# Designing a minibinder against a Spirosoma DUF1508 protein

A methionine lies on a helix of this target, a DUF1508 domain-containing protein from Spirosoma, with lysines close by and a stretch of β-strand alongside. The starting design, a helical minibinder of 77 residues, was modelled across this surface.

Target sequence, possibly one domain of the protein: MTYVINIEDGGGKEFYLASDGKLVGLSSTDKQEPQEFKAIKLAMKKMDQLRPKYPPVCRIYAVERVEFDNRRQLLQQPQS

Starting binder: SPSDEWVFQPFLMALRIVRSEEDRQEFLEQAAKRIKRYGVTLEAFLRLAEERVGGDPEKRRALEELFRAALEVAARQ

Backbone model:
Amino acid sequence: MTYVINIEDGGGKEFYLASDGKLVGLSSTDKQEPQEFKAIKLAMKKMDQLRPKYPPVCRIYAVERVEFDNRRQLLQQPQS
Amino acid sequence: SPSDEWVFQPFLMALRIVRSEEDRQEFLEQAAKRIKRYGVTLEAFLRLAEERVGGDPEKRRALEELFRAALEVAARQ
């Protein structure tokens, strides 16, 4: 079980933290590999490092990798 | 306040992702550090819980239980 970090801005747009440290839109068609954390402790420590880089309105949170994969797939909408 | 919100958010996350006692203890240790750093009281926490989960008494109870456990950990750090 691994975790991934998501960030949601004040307008509700969702992003994830990619393995190279950049934010990628959760609905982006350019699928990047998310940074994965093997334990909740590691994810929460990373969230603390990220907090000062983003305005307080941004939600910074962890999700399980499986839930992240499902959400990204849903948002990347097939045209049908 | 932003500090209160930052301490509060991980508890909502934990309701979704904490499944085992090991994960629970790891979460509580990290949450306790935030409580100590920012000084969030039970009263402030419960006000945010009411605002964010509305009238869901099971979620409010679960959030309160987790926060009280984190306070106990914080007292021992």

All structures and effects on binding described here are a model's plausible estimates, not measurements.

The binder's first helix set Trp6, Gln9, Met13 and Ile17 against the target's strands and the neighbouring helix. Its second helix brought Phe27 and Gln30 onto the target's methionine, Met44, and paired Arg34 with the target's Asp48. Each candidate was made from the running best and compared with it.

## The fourth helix and the contacts of the second

The first candidate carried Glu64→Ile in the binder's fourth helix, and its predicted affinity increased. Neither side chain made lasting contact with the target, so the interface offered no explanation. The replacement was kept.

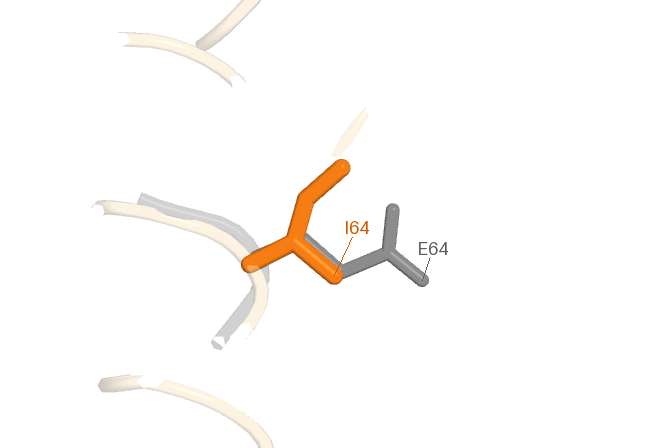
Glu64→Ile in the binder, with the old side chain gray and the new one orange; target residues, blue in these close-ups, are too distant to appear here. Here and below, any dashes link polar atoms that lie close in one sampled model; the text counts only contacts that most of the models share.

With Gln30→Glu in the second helix, the binder was predicted to bind much more weakly. Gln30 had rested against the target's Lys41 and Met44. Glutamate kept those contacts and reached Lys45, but it also came close to the target's Asp48, and the binder's Glu26 lost a hydrogen bond to the backbone of Lys41. Repulsion between the two carboxylates may have outweighed any attraction to the lysines in this pose. Gln30 stayed.

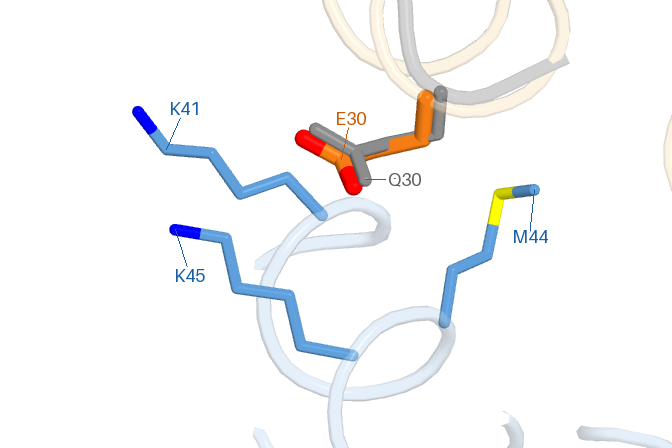
Gln30→Glu beside the target's Lys41, Met44 and Lys45.

The next candidate combined Leu12→Glu in the first helix with Asp23→Gln in the second, and predicted affinity increased. Leu12 had made no persistent contact, whereas Glu12 grazed the target's Arg59, an opposite charge. Asp23 had packed against the target's Ile40; the longer, neutral Gln23 did the same and also hydrogen-bonded to Tyr3. Elsewhere, the binder's Arg34 gained a hydrogen bond to the backbone of Met44, while its Pro10 stopped packing on that residue. Either replacement could have helped, and both entered the running best.

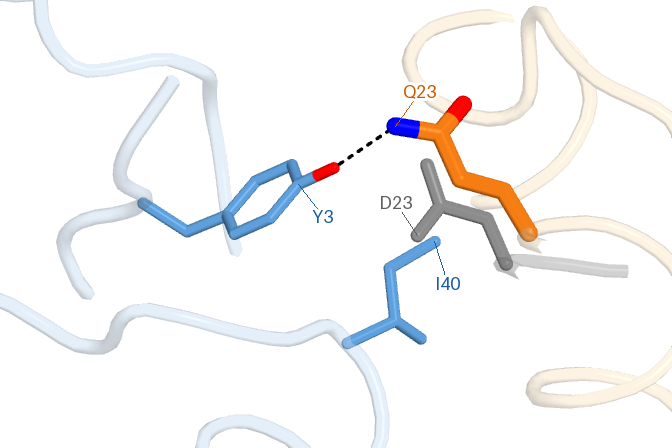
Asp23→Gln with the target's Tyr3 and Ile40.

## The first helix and the target's nonpolar surface

Ile17→Asp, at the end of the first helix, caused a large decrease in predicted affinity. Isoleucine had lain against the target's Tyr3 and Ile40. Aspartate touched Met1 and Tyr3 and hydrogen-bonded to the tyrosine, but it left Ile40 and sat near the negative charge of the target's Glu64. The binder's Met13 also shifted from Met44, Met47 and Tyr61 toward Tyr3 and Ile40. A carboxylate seemed poorly suited to a nonpolar patch with an acidic border, and Ile17 was retained.

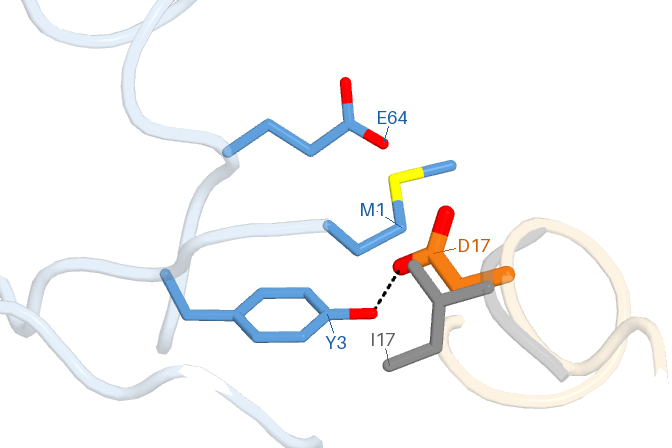
Ile17→Asp with the target's Met1, Tyr3 and Glu64, the old binder laid onto the new pose.

A candidate with Pro10→Gln was predicted to bind more tightly. Proline had only brushed the target's Met44, and glutamine made similarly light contact with Met44 and Met47. In the second helix, Arg37 gained a salt bridge to the target's Asp48, although packing was lost between the binder's Pro2, Met13 and Ile17 and the target's Pro56, Met44 and Ile40, respectively. Proline cannot donate a backbone hydrogen bond, so removing it may have let the first helix settle differently. Gln10 was carried forward.

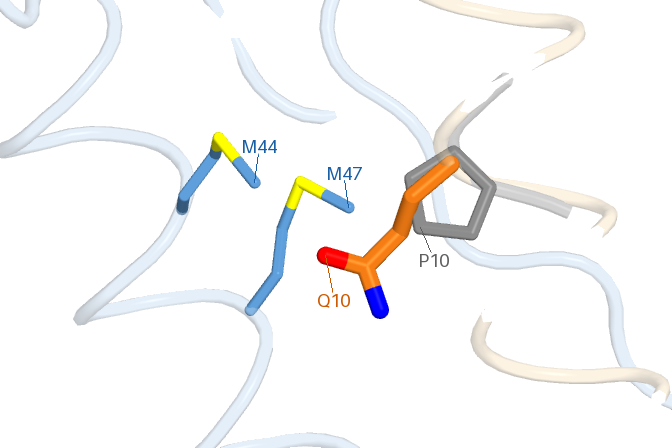
Pro10→Gln near the target's Met44 and Met47.

Predicted affinity decreased sharply with Ile17→Ala. In the running best, Ile17 packed on the target's Tyr3 and Ala62; alanine reached only Tyr3, to which its backbone made a hydrogen bond. The binder's Gln23 and Glu26 came away from Ile40, and its Arg16 lost a salt bridge to the target's Glu67. A methyl group was probably too small to fill the space and support the surrounding contacts. The candidate was set aside.

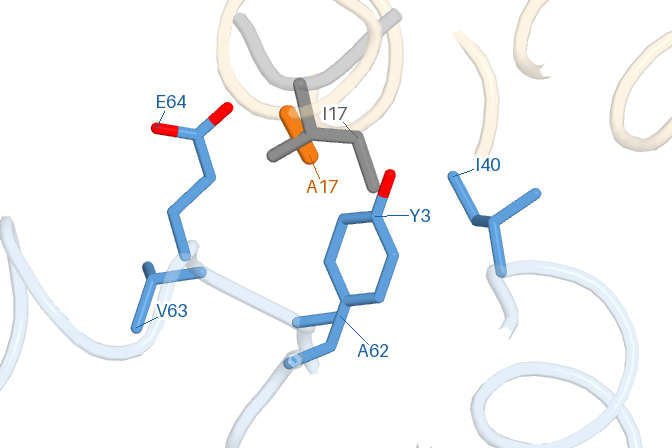
Ile17→Ala among the target's Tyr3, Ile40, Ala62, Val63 and Glu64.

## The lysine edge of the target helix

Gln30→Glu was tried again, now in a binder containing Gln10, Glu12 and Gln23, and predicted affinity increased. Like glutamine, the glutamate packed on the target's Lys41 and Met44, and this time it showed no close approach to Asp48. The binder's Gln10 also settled against Met47.

The intervening replacements may have altered the pose enough for the new charge to benefit from the lysines while avoiding the aspartate, which was by then paired with the binder's Arg37. The same replacement could thus have opposite predicted effects in different backgrounds. Glu30 joined the running best.

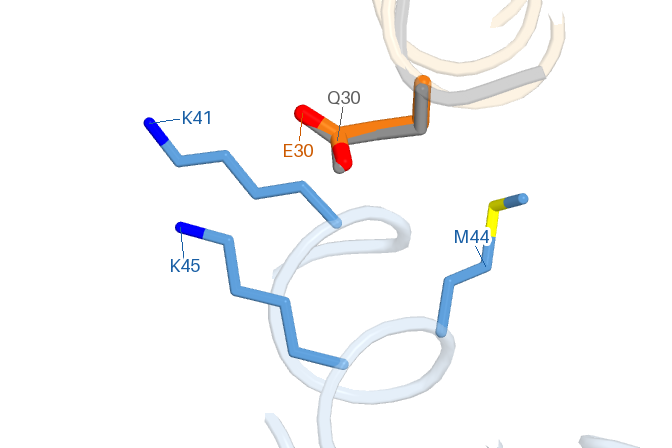
Gln30→Glu in the later background, with the target's Lys41, Met44 and Lys45.

## The centre of the interface

The Ile17→Tyr candidate was predicted to bind far more weakly. Isoleucine now nestled among the target's Tyr3, Ile40, Ala62 and Val63. Tyrosine kept Tyr3 and Val63 but gave up the other two, extending to Glu64 and Glu67 and hydrogen-bonding to the backbone of the former and to the latter. Along the first helix, Gln9 lost the target's Arg59, Gln10 lost Met47, and Met13 traded Tyr61 for Ile40 and Met44. The ring appeared too large for the pocket, and its hydrogen bonds did not compensate. Isoleucine remained.

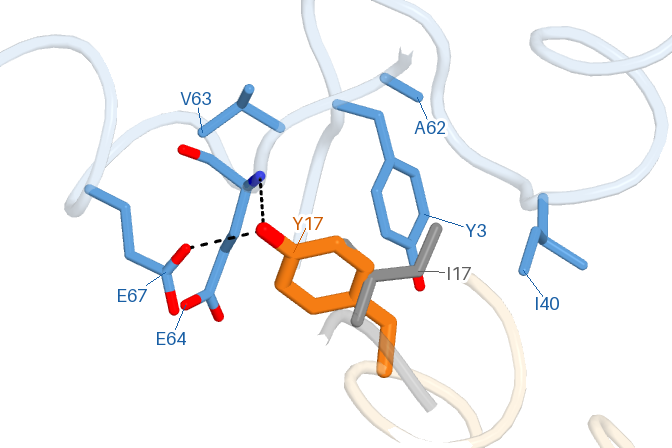
Ile17→Tyr with the target's Tyr3, Ile40, Ala62, Val63, Glu64 and Glu67.

One helical turn earlier, Met13→Glu decreased predicted affinity. Methionine had spanned the target's Met47, Tyr61 and Ala62. Glutamate kept only Tyr61 and formed a salt bridge with Arg59, while the binder's Arg16 came close to that same positive charge. Packing by the binder's Gln9 on Arg59, Gln10 on Met47 and Ile17 on Ala62 disappeared. The ion pair was apparently a poor exchange for nonpolar contact, and it was not adopted.

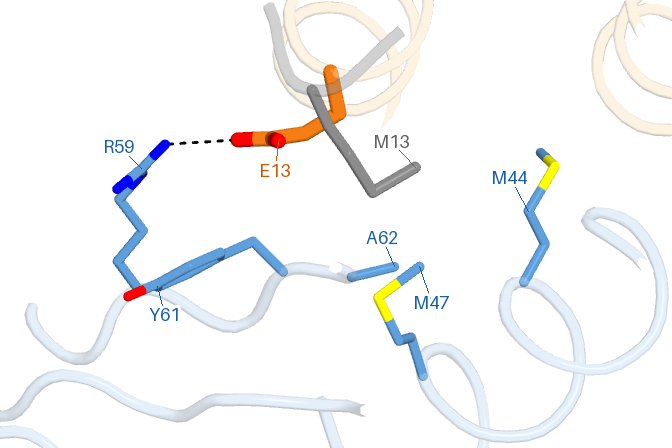
Met13→Glu with the target's Met44, Met47, Arg59, Tyr61 and Ala62.

For Met13→Phe, the decrease in predicted affinity was large. Phenylalanine merely skimmed the target's Tyr61 and made neither of methionine's contacts with Met47 and Ala62. The binder's Gln9 and Gln10 again lost packing, and Ile17 left Val63. Together, the two replacements suggested that this position needed flexibility as well as nonpolar character: methionine can bend into a space that a rigid ring cannot enter. Met13 was kept.

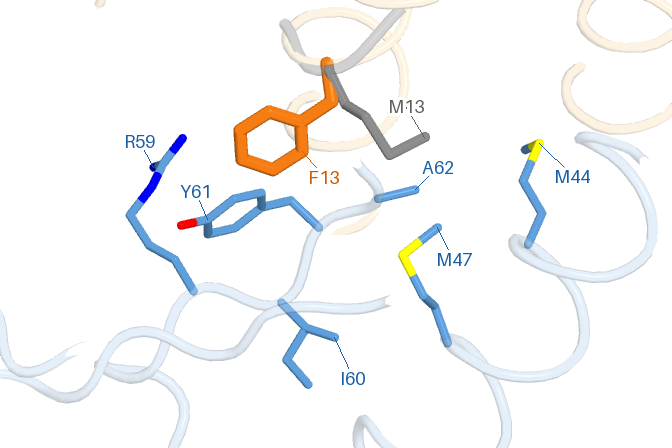
Met13→Phe with the target's Met44, Met47, Arg59, Ile60, Tyr61 and Ala62.

Ile17→Met gave a binder predicted to bind more weakly. Methionine preserved packing on the target's Tyr3, Ile40 and Ala62 but missed Val63, and the binder's Gln10 slipped off Met47. The penalty was smaller than with aspartate, alanine or tyrosine, consistent with a pocket that preferred a medium-sized nonpolar side chain and suited the branched shape of isoleucine best. The running best was unchanged.

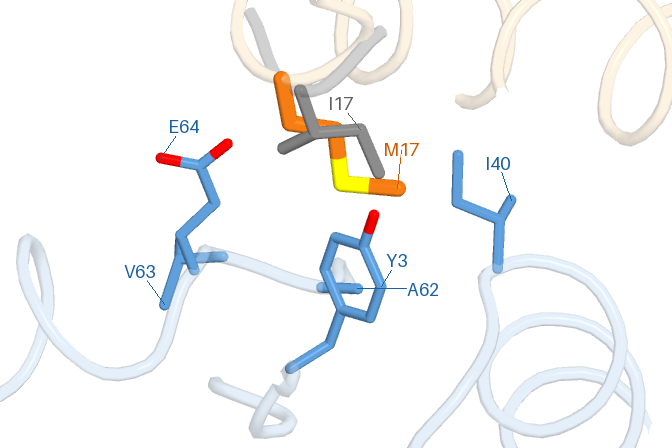
Ile17→Met among the target's Tyr3, Ile40, Ala62, Val63 and Glu64.

In the second helix, Phe27→Ala decreased predicted affinity. The ring had covered the target's Met44, whereas alanine made only faint contact with Ile40. The binder's Met13 picked up packing on Met44, but Gln10 lost Met47 and Ile17 lost Val63. Aromatic rings pack well against methionine, and removing this one probably left a gap. Phe27 stayed.

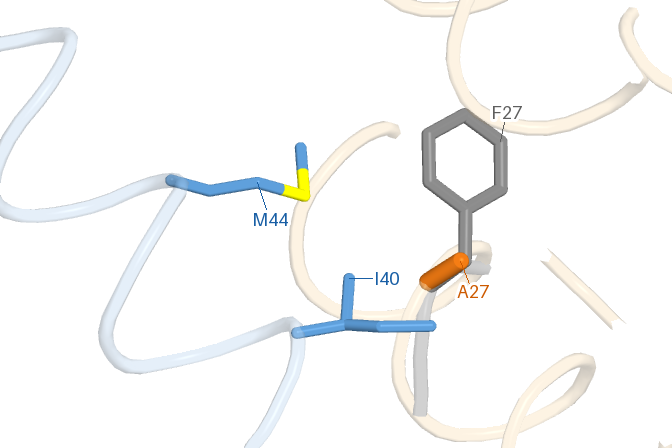
Phe27→Ala with the target's Ile40 and Met44.

## The rim of the interface

Ser3→Gly, near the binder's N-terminus, left predicted affinity about the same. Neither residue was in steady contact with the target, and serine was retained.

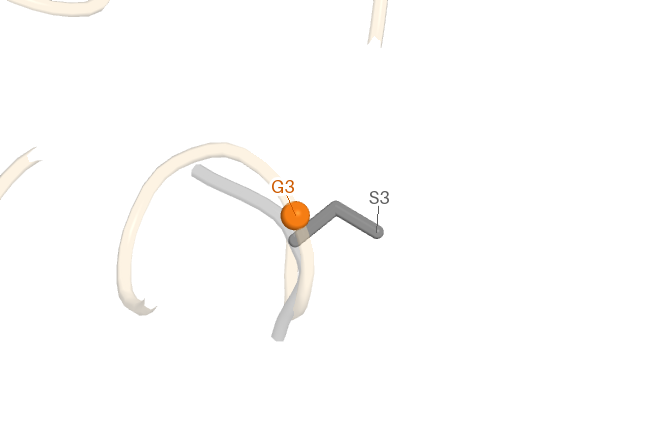
Ser3→Gly, with no target residue near enough to be drawn.

The Gln9→Trp candidate was predicted to bind about as tightly as the running best. Tryptophan preserved glutamine's packing on the target's Arg59 and its hydrogen bond to the backbone of Ile60, and added contact with Tyr61. The binder's Trp6 gained a hydrogen bond to Asp48, as it had in several of the less favourable candidates, while Gln10 lost Met47 and Ile17 lost Val63. Gains and losses may have cancelled, and Gln9 remained.

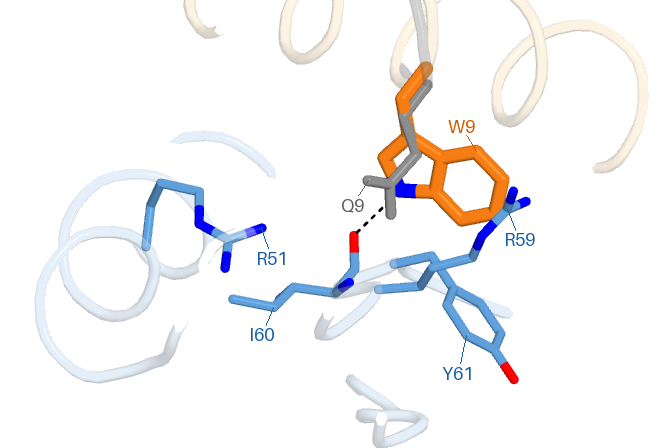
Gln9→Trp with the target's Arg51, Arg59, Ile60 and Tyr61.

When Glu26→Leu and Phe27→Trp were introduced together, predicted affinity decreased. Glu26 had lain against the target's Ile40 and Lys41, but leucine held no contact. Trp27 kept Met44 and added Ile40, which the binder's Gln23 no longer touched. The binder's Arg19 came to rest on the target's Glu64, while Gln10 and Ile17 again lost Met47 and Val63. The cost could have come from removing an acid beside a lysine, from crowding by the larger ring, or both. Neither replacement was kept.

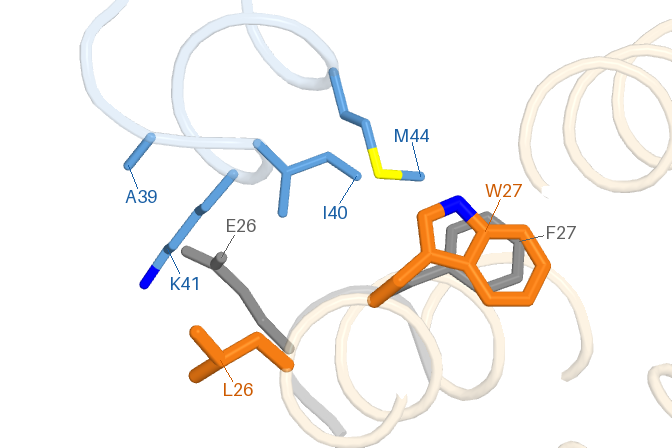
Glu26→Leu and Phe27→Trp with the target's Ala39, Ile40, Lys41 and Met44.

Glu12→Asn made little difference to predicted affinity. Glutamate had by now formed a salt bridge with the target's Arg59, and asparagine made no stable contact. The bridge apparently contributed little, as is common for ion pairs exposed to water. Glu12 stayed.

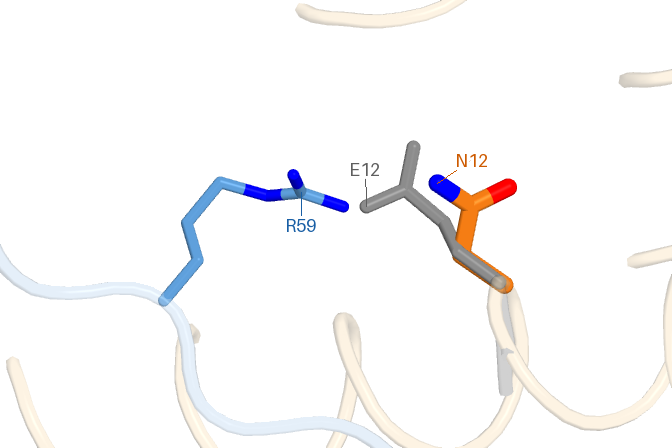
Glu12→Asn near the target's Arg59.

## What this target wants from a binder

The best design overall carried Pro10→Gln, Leu12→Glu, Asp23→Gln, Gln30→Glu and Glu64→Ile. It was predicted to bind far more tightly than the starting design, and its interface was modelled with confidence.

Final binder: SPSDEWVFQQFEMALRIVRSEEQRQEFLEEAAKRIKRYGVTLEAFLRLAEERVGGDPEKRRALIELFRAALEVAARQ

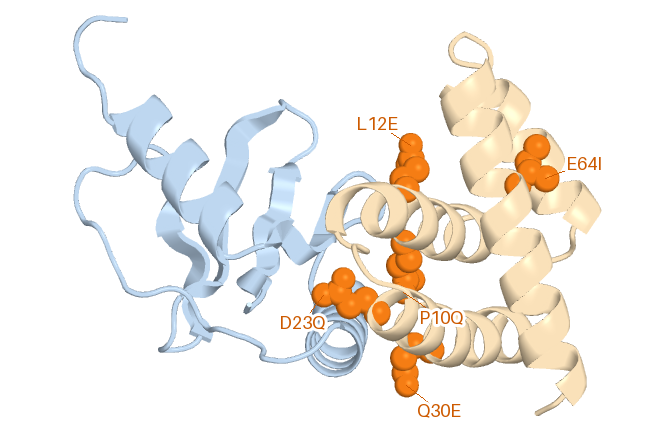
The final complex, with the target pale blue, the binder pale orange and the side chains that differ from the start as orange spheres.

The predictions favoured a closely fitted nonpolar centre. Binder position 17 called for a branched, medium-sized side chain against the target's Tyr3, Ile40, Ala62 and Val63. Position 13 called for a flexible methionine across Met47, Tyr61 and Ala62, and position 27 for an aromatic ring on Met44. The binder's Trp6 packed on Met47, Arg51 and Ile60, although its importance was never tested by replacement.

Around this centre, the favoured design matched the target's polar groups. Its Gln23 hydrogen-bonded to Tyr3, Glu26 and Glu30 lay beside Lys41, Arg34 and Arg37 paired with Asp48, and Arg19 paired with the target's Glu64. Glutamine was preferred to proline at binder position 10, while positions 3, 9 and 12 tolerated the alternatives tried.

The predictions argued against acids or larger rings at binder positions 13 and 17, against shrinking 17 or 27 to alanine, and against poses that brought an acid close to the target's Asp48 or Glu64. New hydrogen bonds and salt bridges did not make up for lost packing at the centre.